Client: My target is protein Veg from Bacillota: MIKPTKNIKDVKQMVKDCSAQRVAVRVNLGRNKSVSYSGILSGIYPALFTVKPDDKDFLGKTSYSYSDVLCGNVKIKRL

My starting binder is an antibody Fv: VH: QVQLVQSGAEVKKPGASVKVSCKASGYDFDDYYIHWVRQAPGQGLEWMGYIFPWAGGAKYNEKFKGKATMTSDTSASTAYMELSSLRSDDTAVYYCARTGFSFRGGFKYWGQGTTVTVSS VL: DIVMTQSPSTLSASVGDRVTITCKASQSVDKYLAWYQQKPGKAPKLLISDFKKLQSGVPSRFSGSGSGTEFTLTISSLQPDDFATYFCQQTDKSPRTFGQGTKLEIK

A model of the two together, with the target as the first chain:
Amino acid sequence: MIKPTKNIKDVKQMVKDCSAQRVAVRVNLGRNKSVSYSGILSGIYPALFTVKPDDKDFLGKTSYSYSDVLCGNVKIKRL
Amino acid sequence: QVQLVQSGAEVKKPGASVKVSCKASGYDFDDYYIHWVRQAPGQGLEWMGYIFPWAGGAKYNEKFKGKATMTSDTSASTAYMELSSLRSDDTAVYYCARTGFSFRGGFKYWGQGTTVTVSS
Amino acid sequence: DIVMTQSPSTLSASVGDRVTITCKASQSVDKYLAWYQQKPGKAPKLLISDFKKLQSGVPSRFSGSGSGTEFTLTISSLQPDDFATYFCQQTDKSPRTFGQGTKLEIK
């Protein structure tokens, strides 16, 4: 297993590398609950990024801070 | 080479439950939704819902909330659908299915179907 | 729920005929319409995705057209292998509803 070193700069670069790409997103909701969905990483902004869900009827949060990714509350996987 | 193989036929009494399995091969199981579709005898097709195996999120057709429970086991590359409190009108063939690359595409891959018969 | 209505429910035709099956949606489904063929005892087979995109291995005599709320499946010259039941499905919104089916029978 690799010992990854992460900081906010590394997270921003990883998100940039996924720009306009299909991704899976997992969001930790607390108390051993999570939600996951697929979509297109549609926007990159200074404080946050957005994912457009493939399922038009997805009702959950679809914008995330880079800190959310850094702390593990949001996970992104390129598809 | 994508393949979905379902568990065998089941005969159940009213009030029982059944768990149908759908074993996937030939692709990365976590990357695609598994949908469930039922077909009552001599009837059309009904979409029941889906599961996304990466983190196990499921979405149900409202008609089947409380009846169906969809789960998955990534280590076995297998999706499951459990039907509870079975009634005679739950008698149907149940299919698992997957789209091609597009989420809003049609179902390119189908399991062979699992016949569930509920009789007193 | 988006209601998908096929017509006709049953269609009798001969080998060599041109046949057309219509599918109407109760509201727009954009381009997200699929067509399936099903034979007795078998799972459905996807013929067309995105209203007109022919799937690999499906004969070119099958074609799809339409938009929004009205779609057609056409078989330009019917072959013996084409006698089956056909379903449309909207794939735009949940629940992903199917039409009631069209049984294509030998005349």
């Amino acid at each position: 297993m690799i010992k990854p070193t992460k900081n906010i700069k590394d997270v921003k670069q990883m998100v940039k590398d996924c720009s306009a790409q299909r991704v899976a997103v997992r969001v930790n909701l607390g108390r051993n609950k999570s939600v996951s969905y697929s979509g297109i990483l549609s926007g990159i902004y200074p404080a946050l990024f957005t994912v457009k869900p493939d399922d038009k009827d997805f009702l959950g949060k679809t914008s995330y801070s880079y800190s959310d990714v850094l702390c593990g509350n949001v996970k992104i996987k390129r598809l | 080479q994508v393949q979905l193989v379902q568990s065998g036929a089941e005969v159940k009494k009213p009030g029982a439950s059944v768990k149908v399995s759908c074993k996937a091969s030939g692709y990365d199981f976590d990357d695609y939704y598994i949908h469930w579709v039922r077909q009552a005898p001599g009837q059309g097709l009904e979409w029941m819902g889906y599961i996304f195996p990466w983190a196990g999120g499921a979405k149900y057709n409202e008609k089947f909330k409380g009846k169906a429970t969809m789960t998955s086991d990534t280590s076995a590359s297998t999706a499951y659908m459990e039907l509870s409190s079975l009634r005679s009108d739950d008698t149907a063939v149940y299919y698992c299915a997957r789209t091609g690359f597009s989420f809003r595409g049609g179902f390119k891959y189908w399991g062979q179907g699992t016949t569930v018969t509920v009789s007193s | 729920d988006i209601v998908m209505t096929q017509s006709p429910s049953t269609l009798s035709a001969s080998v060599g005929d041109r046949v057309t099956i219509t599918c109407k949606a109760s509201q727009s489904v954009d381009k997200y319409l699929a067509w399936y063929q099903q034979k007795p005892g078998k799972a459905p087979k996807l013929l067309i995705s995105d209203f007109k995109k022919l799937q690999s291995g499906v004969p070119s005599r099958f074609s799809g057209s339409g938009s929004g709320t009205e779609f057609t499946l056409t078989i330009s010259s019917l072959q013996p292998d084409d006698f089956a039941t056909y379903f449309c499905q909207q794939t735009d919104k949940s629940p992903r509803t199917f039409g009631q089916g069209t049984k294509l029978e030998i005349k």

What does the site look like?

Consultant: The target offers strand residues, including R22, A24 to R26, S34 to S38 and K75 to K77, along with L79 and a charged loop, D54 to D57. The heavy chain does most of the touching, with CDR-H1 and CDR-H2 against the strands, and CDR-H2 and CDR-H3 reaching the loop. Light D92 adds a salt bridge to target K56. Numbering is sequential along each chain. All structures and outcomes here are computed predictions, not measurements.

Client: Would heavy W54L hurt how this binder sticks to the target?

Consultant: Yes, it's predicted to hurt. This CDR-H2 tryptophan lies across target A24, V25, R26, K75 and K77, and with leucine the binder has no reliable placement. The broad indole probably covers the long arginine and lysine side chains in a way leucine cannot.

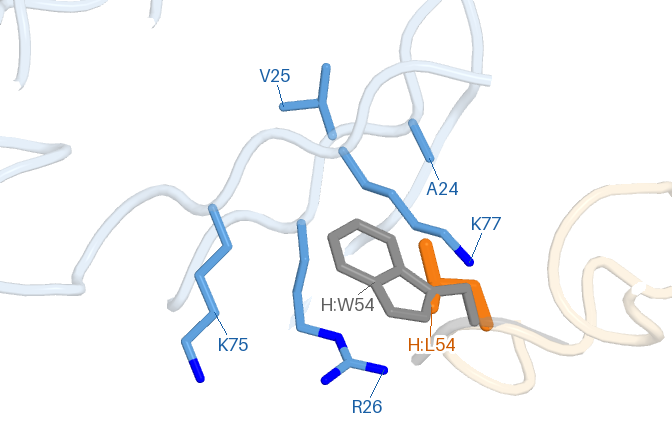
Heavy W54L, with the old side chain gray, the new one orange, and target A24, V25, R26, K75 and K77 blue. Here and below, any dashes link polar atoms that lie close in one sampled model; the discussion ignores those that don't recur across predictions.

Client: Rank heavy D31N against the parent sequence, meaning the best design so far. Which binds more strongly?

Consultant: The mutant appears stronger in the predictions, and becomes the parent sequence. In CDR-H1, a salt bridge to target K77 gives way to a hydrogen bond, while contact with target L79 stays. A neutral amide may be cheaper to shield from water beside that leucine than a carboxylate.

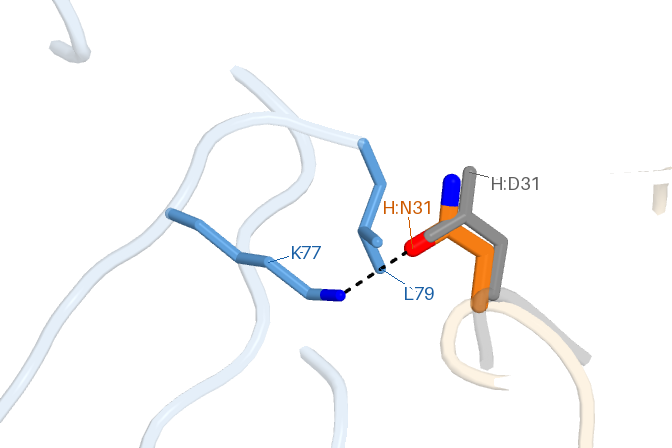
Heavy D31N beside target K77 and L79.

Client: True or false: heavy A55N makes this a weaker binder.

Consultant: True, it's predicted to become much weaker. The CDR-H2 alanine nestles against target R26 and S36, with its backbone hydrogen-bonded to the latter. The mutant has no dependable binding mode, suggesting that asparagine is too large or too polar for this spot.

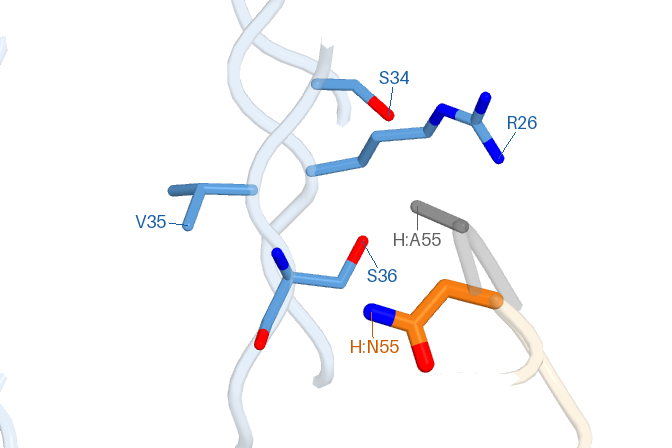
Heavy A55N with target R26, S34, V35 and S36.

Client: Would the heavy F52Q mutant bind more weakly than the parent sequence, or more strongly?

Consultant: Far more weakly, by the predictions. This CDR-H2 phenylalanine rests on target A24, S36 and Y37, and its backbone bonds to target S36. Glutamine leaves the docking uncertain, plausibly because a flexible polar chain cannot replace a flat hydrophobic face.

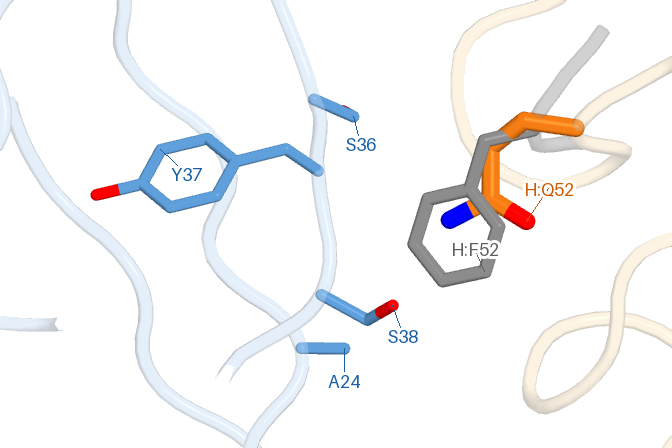
Heavy F52Q with target A24, S36, Y37 and S38.

Client: Any binding benefit from heavy A58T?

Consultant: Yes, a predicted benefit, and the change is kept. Neither residue at this CDR-H2 position touches the target consistently. Nearby, the backbone of heavy G57 gains a hydrogen bond to target S36, while heavy A55 loses its packing there. Threonine may act indirectly by adjusting the loop's shape.

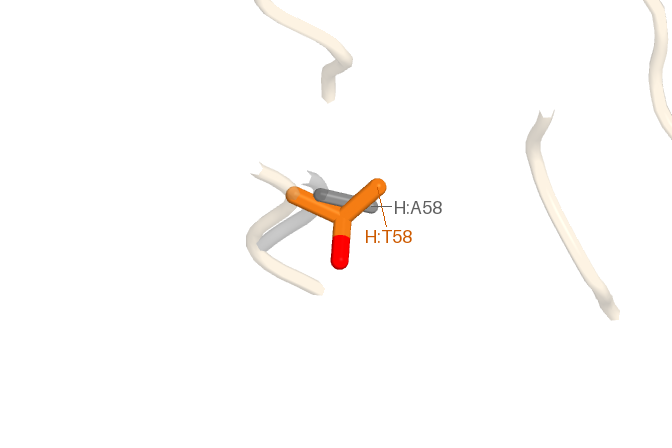
Heavy A58T, with no target residue close enough to draw.

Client: With that threonine in place, would heavy W54L hurt binding?

Consultant: Yes, it's predicted to hurt badly. The tryptophan now reaches target I76 as well as its earlier packing partners, and leucine again yields no trustworthy complex. The large ring seems to matter in both backgrounds.

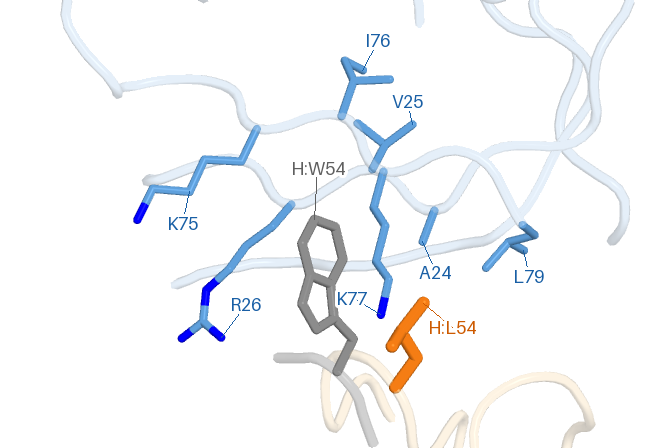
Heavy W54L with target A24 to R26, K75 to K77, and L79.

Client: Which binds more strongly, heavy Y33N or the parent sequence?

Consultant: The parent sequence, by a wide predicted margin. This CDR-H1 tyrosine leans on target S38 and hydrogen-bonds to both its side chain and its backbone. The mutant cannot be placed with confidence. Asparagine can form hydrogen bonds too, but is probably too short to reach.

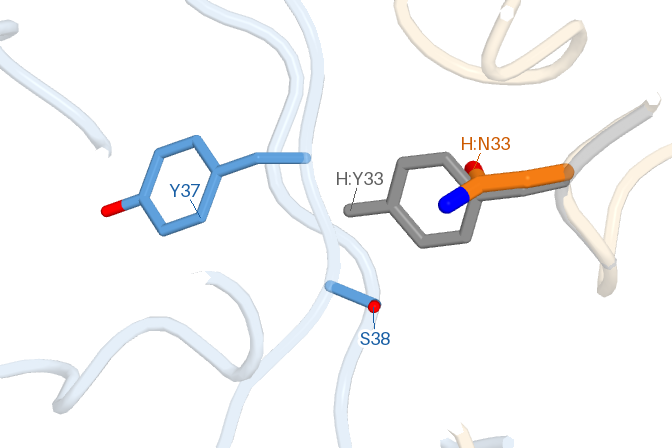
Heavy Y33N, laid onto the parent sequence's pose, with target Y37 and S38.

Client: True or false: heavy Y50H weakens binding.

Consultant: True, predicted binding falls sharply. The CDR-H2 tyrosine touches target D55 and hydrogen-bonds to it, whereas histidine gives no clear bound arrangement. Its shorter side chain likely cannot put a donor where the hydroxyl meets the carboxylate.

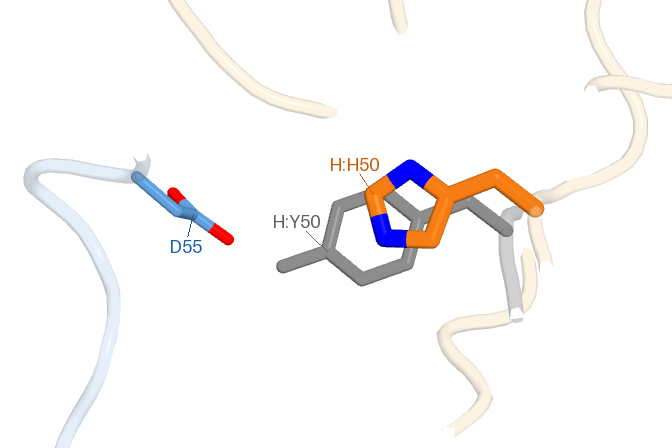
Heavy Y50H beside target D55.

Client: Would heavy F103E bind more weakly or more strongly than the parent sequence?

Consultant: Much more weakly is the expectation. This CDR-H3 ring lies against target D54 and D55, and with glutamate no convincing complex emerges. The change presumably both removes packing and brings a repelling negative charge up to those aspartates.

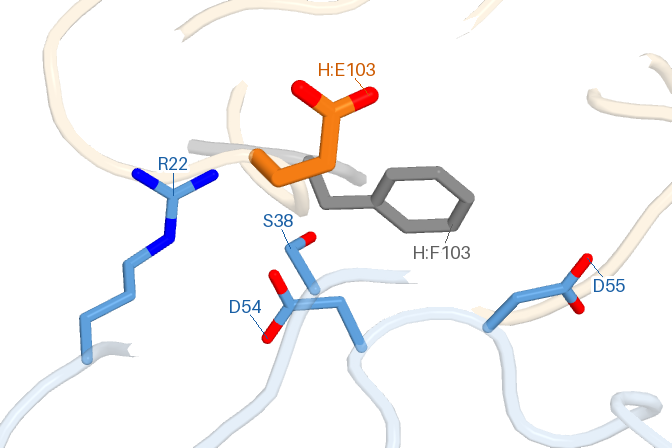
Heavy F103E with target R22, S38, D54 and D55.

Client: Does heavy G57S bring any binding benefit?

Consultant: Yes, a predicted gain, so it joins the parent sequence. The CDR-H2 glycine bonds to target S36 through its own backbone, while serine hydrogen-bonds to that residue's backbone. Heavy W54 gains a backbone bond to target R26 and contact with target S36, and heavy A55 meets target S34. In exchange, heavy F52 leaves target S38, heavy W54 leaves target I76, and heavy K59 loses a bond to the backbone of target D57. The loop may be seated better overall.

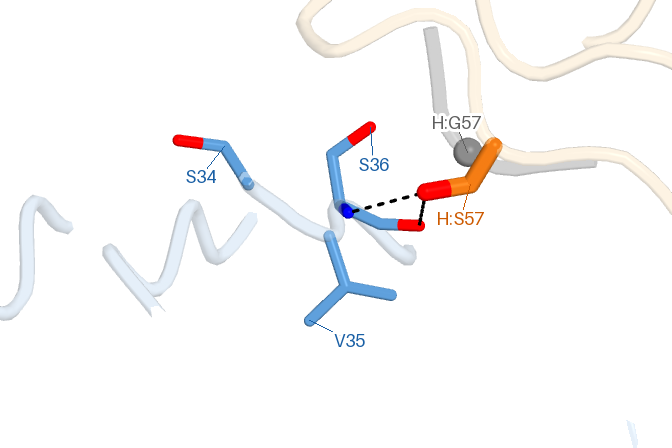
Heavy G57S with target S34, V35 and S36.

Client: Would heavy Y33W hurt the binder's grip?

Consultant: Yes, it's predicted to hurt a great deal. The tyrosine's hydrogen bonding and packing at target S38 give way to an uncertain placement. Tryptophan is aromatic but bulkier, and has no hydroxyl. Together with the asparagine result, this suggests that the site needs tyrosine's particular reach and polar tip.

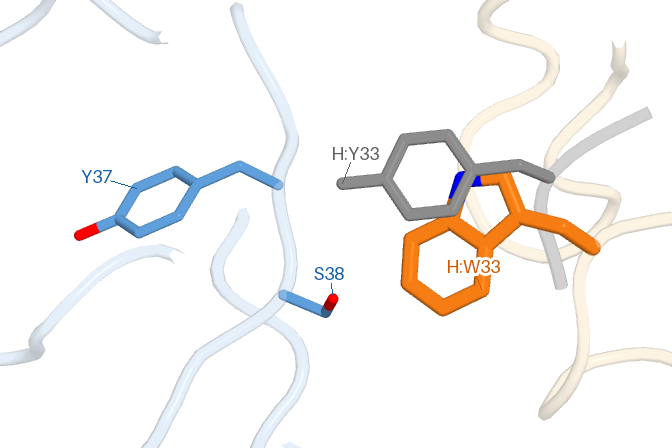
Heavy Y33W with target Y37 and S38.

Client: Rank heavy N31D against the parent sequence.

Consultant: The parent sequence is predicted to bind far more strongly. Aspartate turns the hydrogen bond to target K77 back into a salt bridge and still touches target L79. However, heavy F52 loses its backbone bond to target S36, heavy W54 its packing there, and heavy A55 its contact with target V35. The charge pair apparently does not make up for a looser CDR-H2.

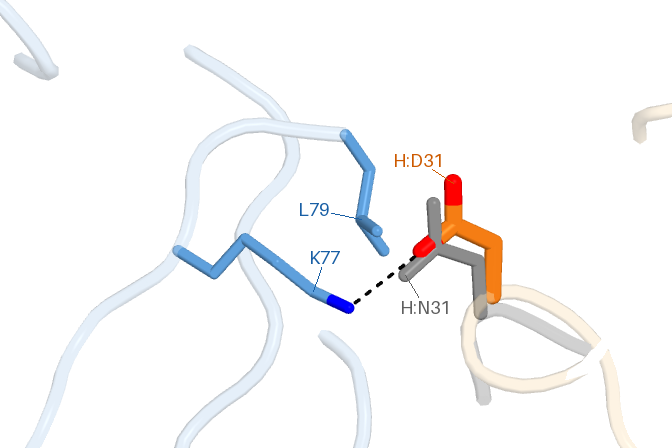
Heavy N31D beside target K77 and L79.

Client: True or false: heavy F52M makes a weaker binder.

Consultant: True, much weaker in the predictions. Phenylalanine covers target A24, S36 and Y37, while the methionine mutant finds no reliable fit. Since glutamine also fares poorly, I infer that the rigid ring matters and hydrophobicity alone is not enough.

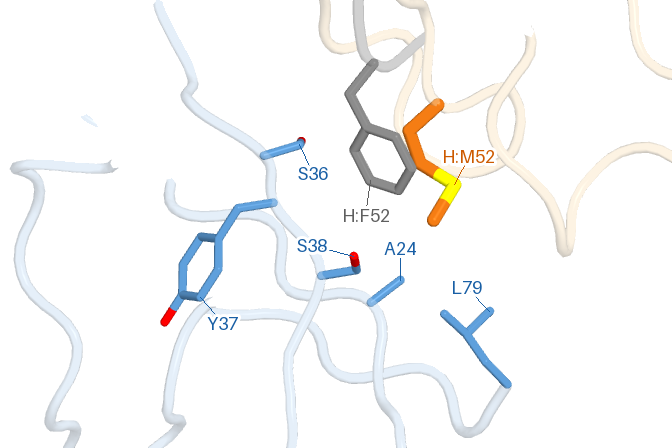
Heavy F52M with target A24, S36, Y37, S38 and L79.

Client: Would the heavy F101L mutant be weaker or stronger?

Consultant: Probably neither. Predicted binding is roughly equal, so the parent sequence stays. This CDR-H3 phenylalanine rests against target R22 and bonds to it through its own backbone, whereas leucine only grazes it. That contact seems to contribute little.

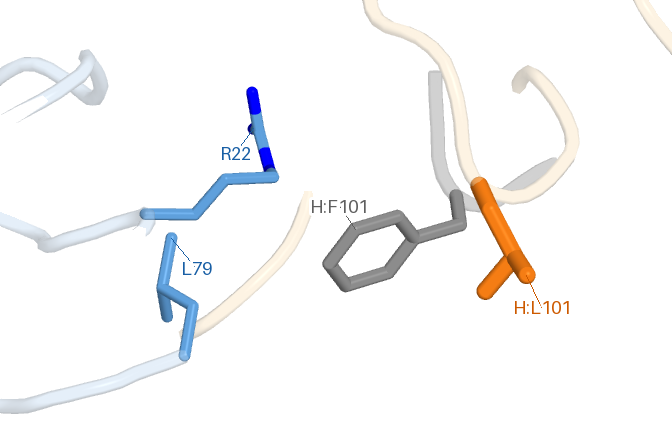
Heavy F101L with target R22 and L79.

Client: Any benefit from heavy D28T?

Consultant: Yes, binding is predicted to improve, and the change carries forward. Neither aspartate nor threonine at this CDR-H1 position keeps a lasting contact with the target, so the contacts don't explain the gain.

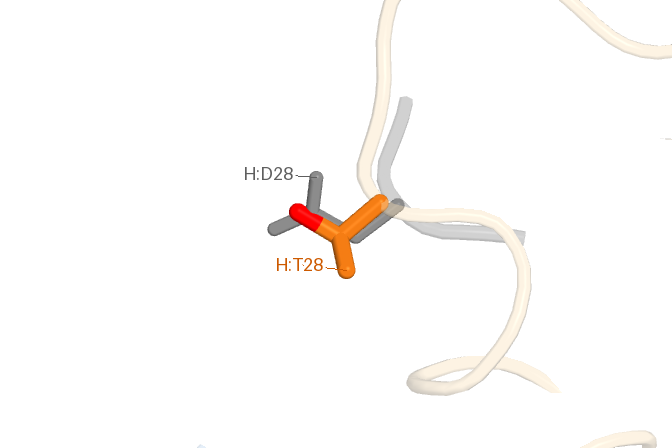
Heavy D28T, with no target residue near enough to show.

Client: Would heavy S57Y hurt how it sticks?

Consultant: Yes, it's predicted to hurt, so serine stays. Tyrosine trades the hydrogen bond to the backbone of target S36 for packing against target V35, S36 and F58. Heavy W54 shifts its backbone bond from target R26 to S36 and stops packing on the latter, and heavy A55 loses target S34. The ring may be nudging the loop out of its better position.

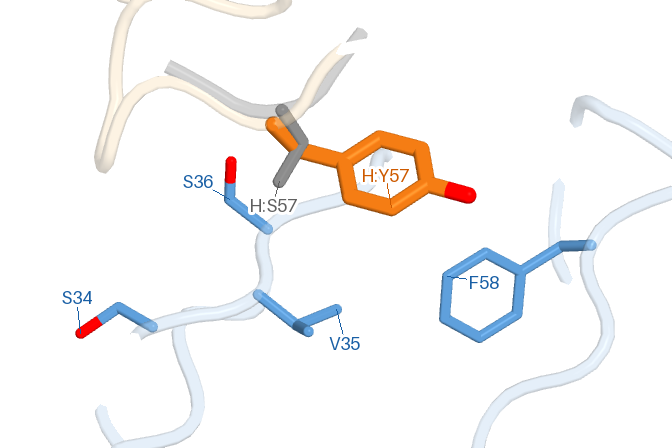
Heavy S57Y with target S34, V35, S36 and F58.

Client: Which design comes out best overall?

Consultant: Heavy D28T+D31N+G57S+A58T, which has a confidently modelled interface and is predicted to bind far better than the start. Its sequence is: VH: QVQLVQSGAEVKKPGASVKVSCKASGYTFDNYYIHWVRQAPGQGLEWMGYIFPWAGSTKYNEKFKGKATMTSDTSASTAYMELSSLRSDDTAVYYCARTGFSFRGGFKYWGQGTTVTVSS VL: DIVMTQSPSTLSASVGDRVTITCKASQSVDKYLAWYQQKPGKAPKLLISDFKKLQSGVPSRFSGSGSGTEFTLTISSLQPDDFATYFCQQTDKSPRTFGQGTKLEIK

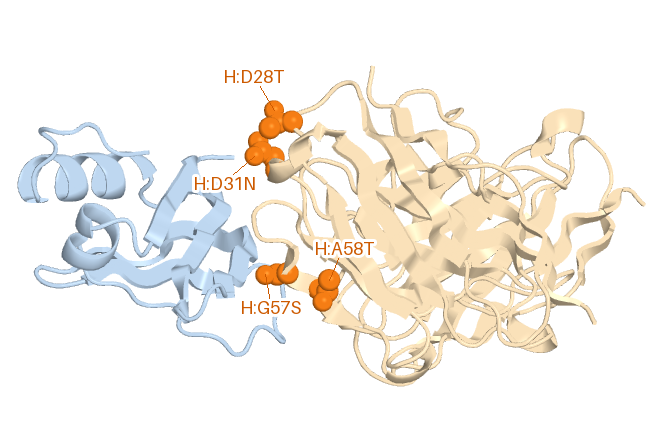
The whole final complex, with the target pale blue, the binder pale orange and the side chains that differ from the start as orange spheres.

Client: So what does this target want from a binder?

Consultant: The predictions favor an interface carried by aromatics. On the strands, heavy W54 supplies a broad ring across target A24 to R26, K75 and K77, heavy F52 a flat face on target A24, S36 and Y37, and heavy Y33 a hydroxyl-tipped ring at target S38. At the loop, they favor heavy Y50 as a hydrogen-bond donor to target D55, and the uncharged ring of heavy F103 against target D54 and D55.

Near target S36 they favor small residues, with alanine at heavy 55 and serine at heavy 57. They also prefer neutral asparagine at heavy 31 and, without steady target contact, threonine at heavy 28 and 58. Heavy 101 tolerates leucine. The changes they disfavor are shrinking or reshaping the key rings, adding bulk at heavy 55 or a large ring at heavy 57, and putting an acid at heavy 103 or at heavy 31, even though the latter offers a salt bridge.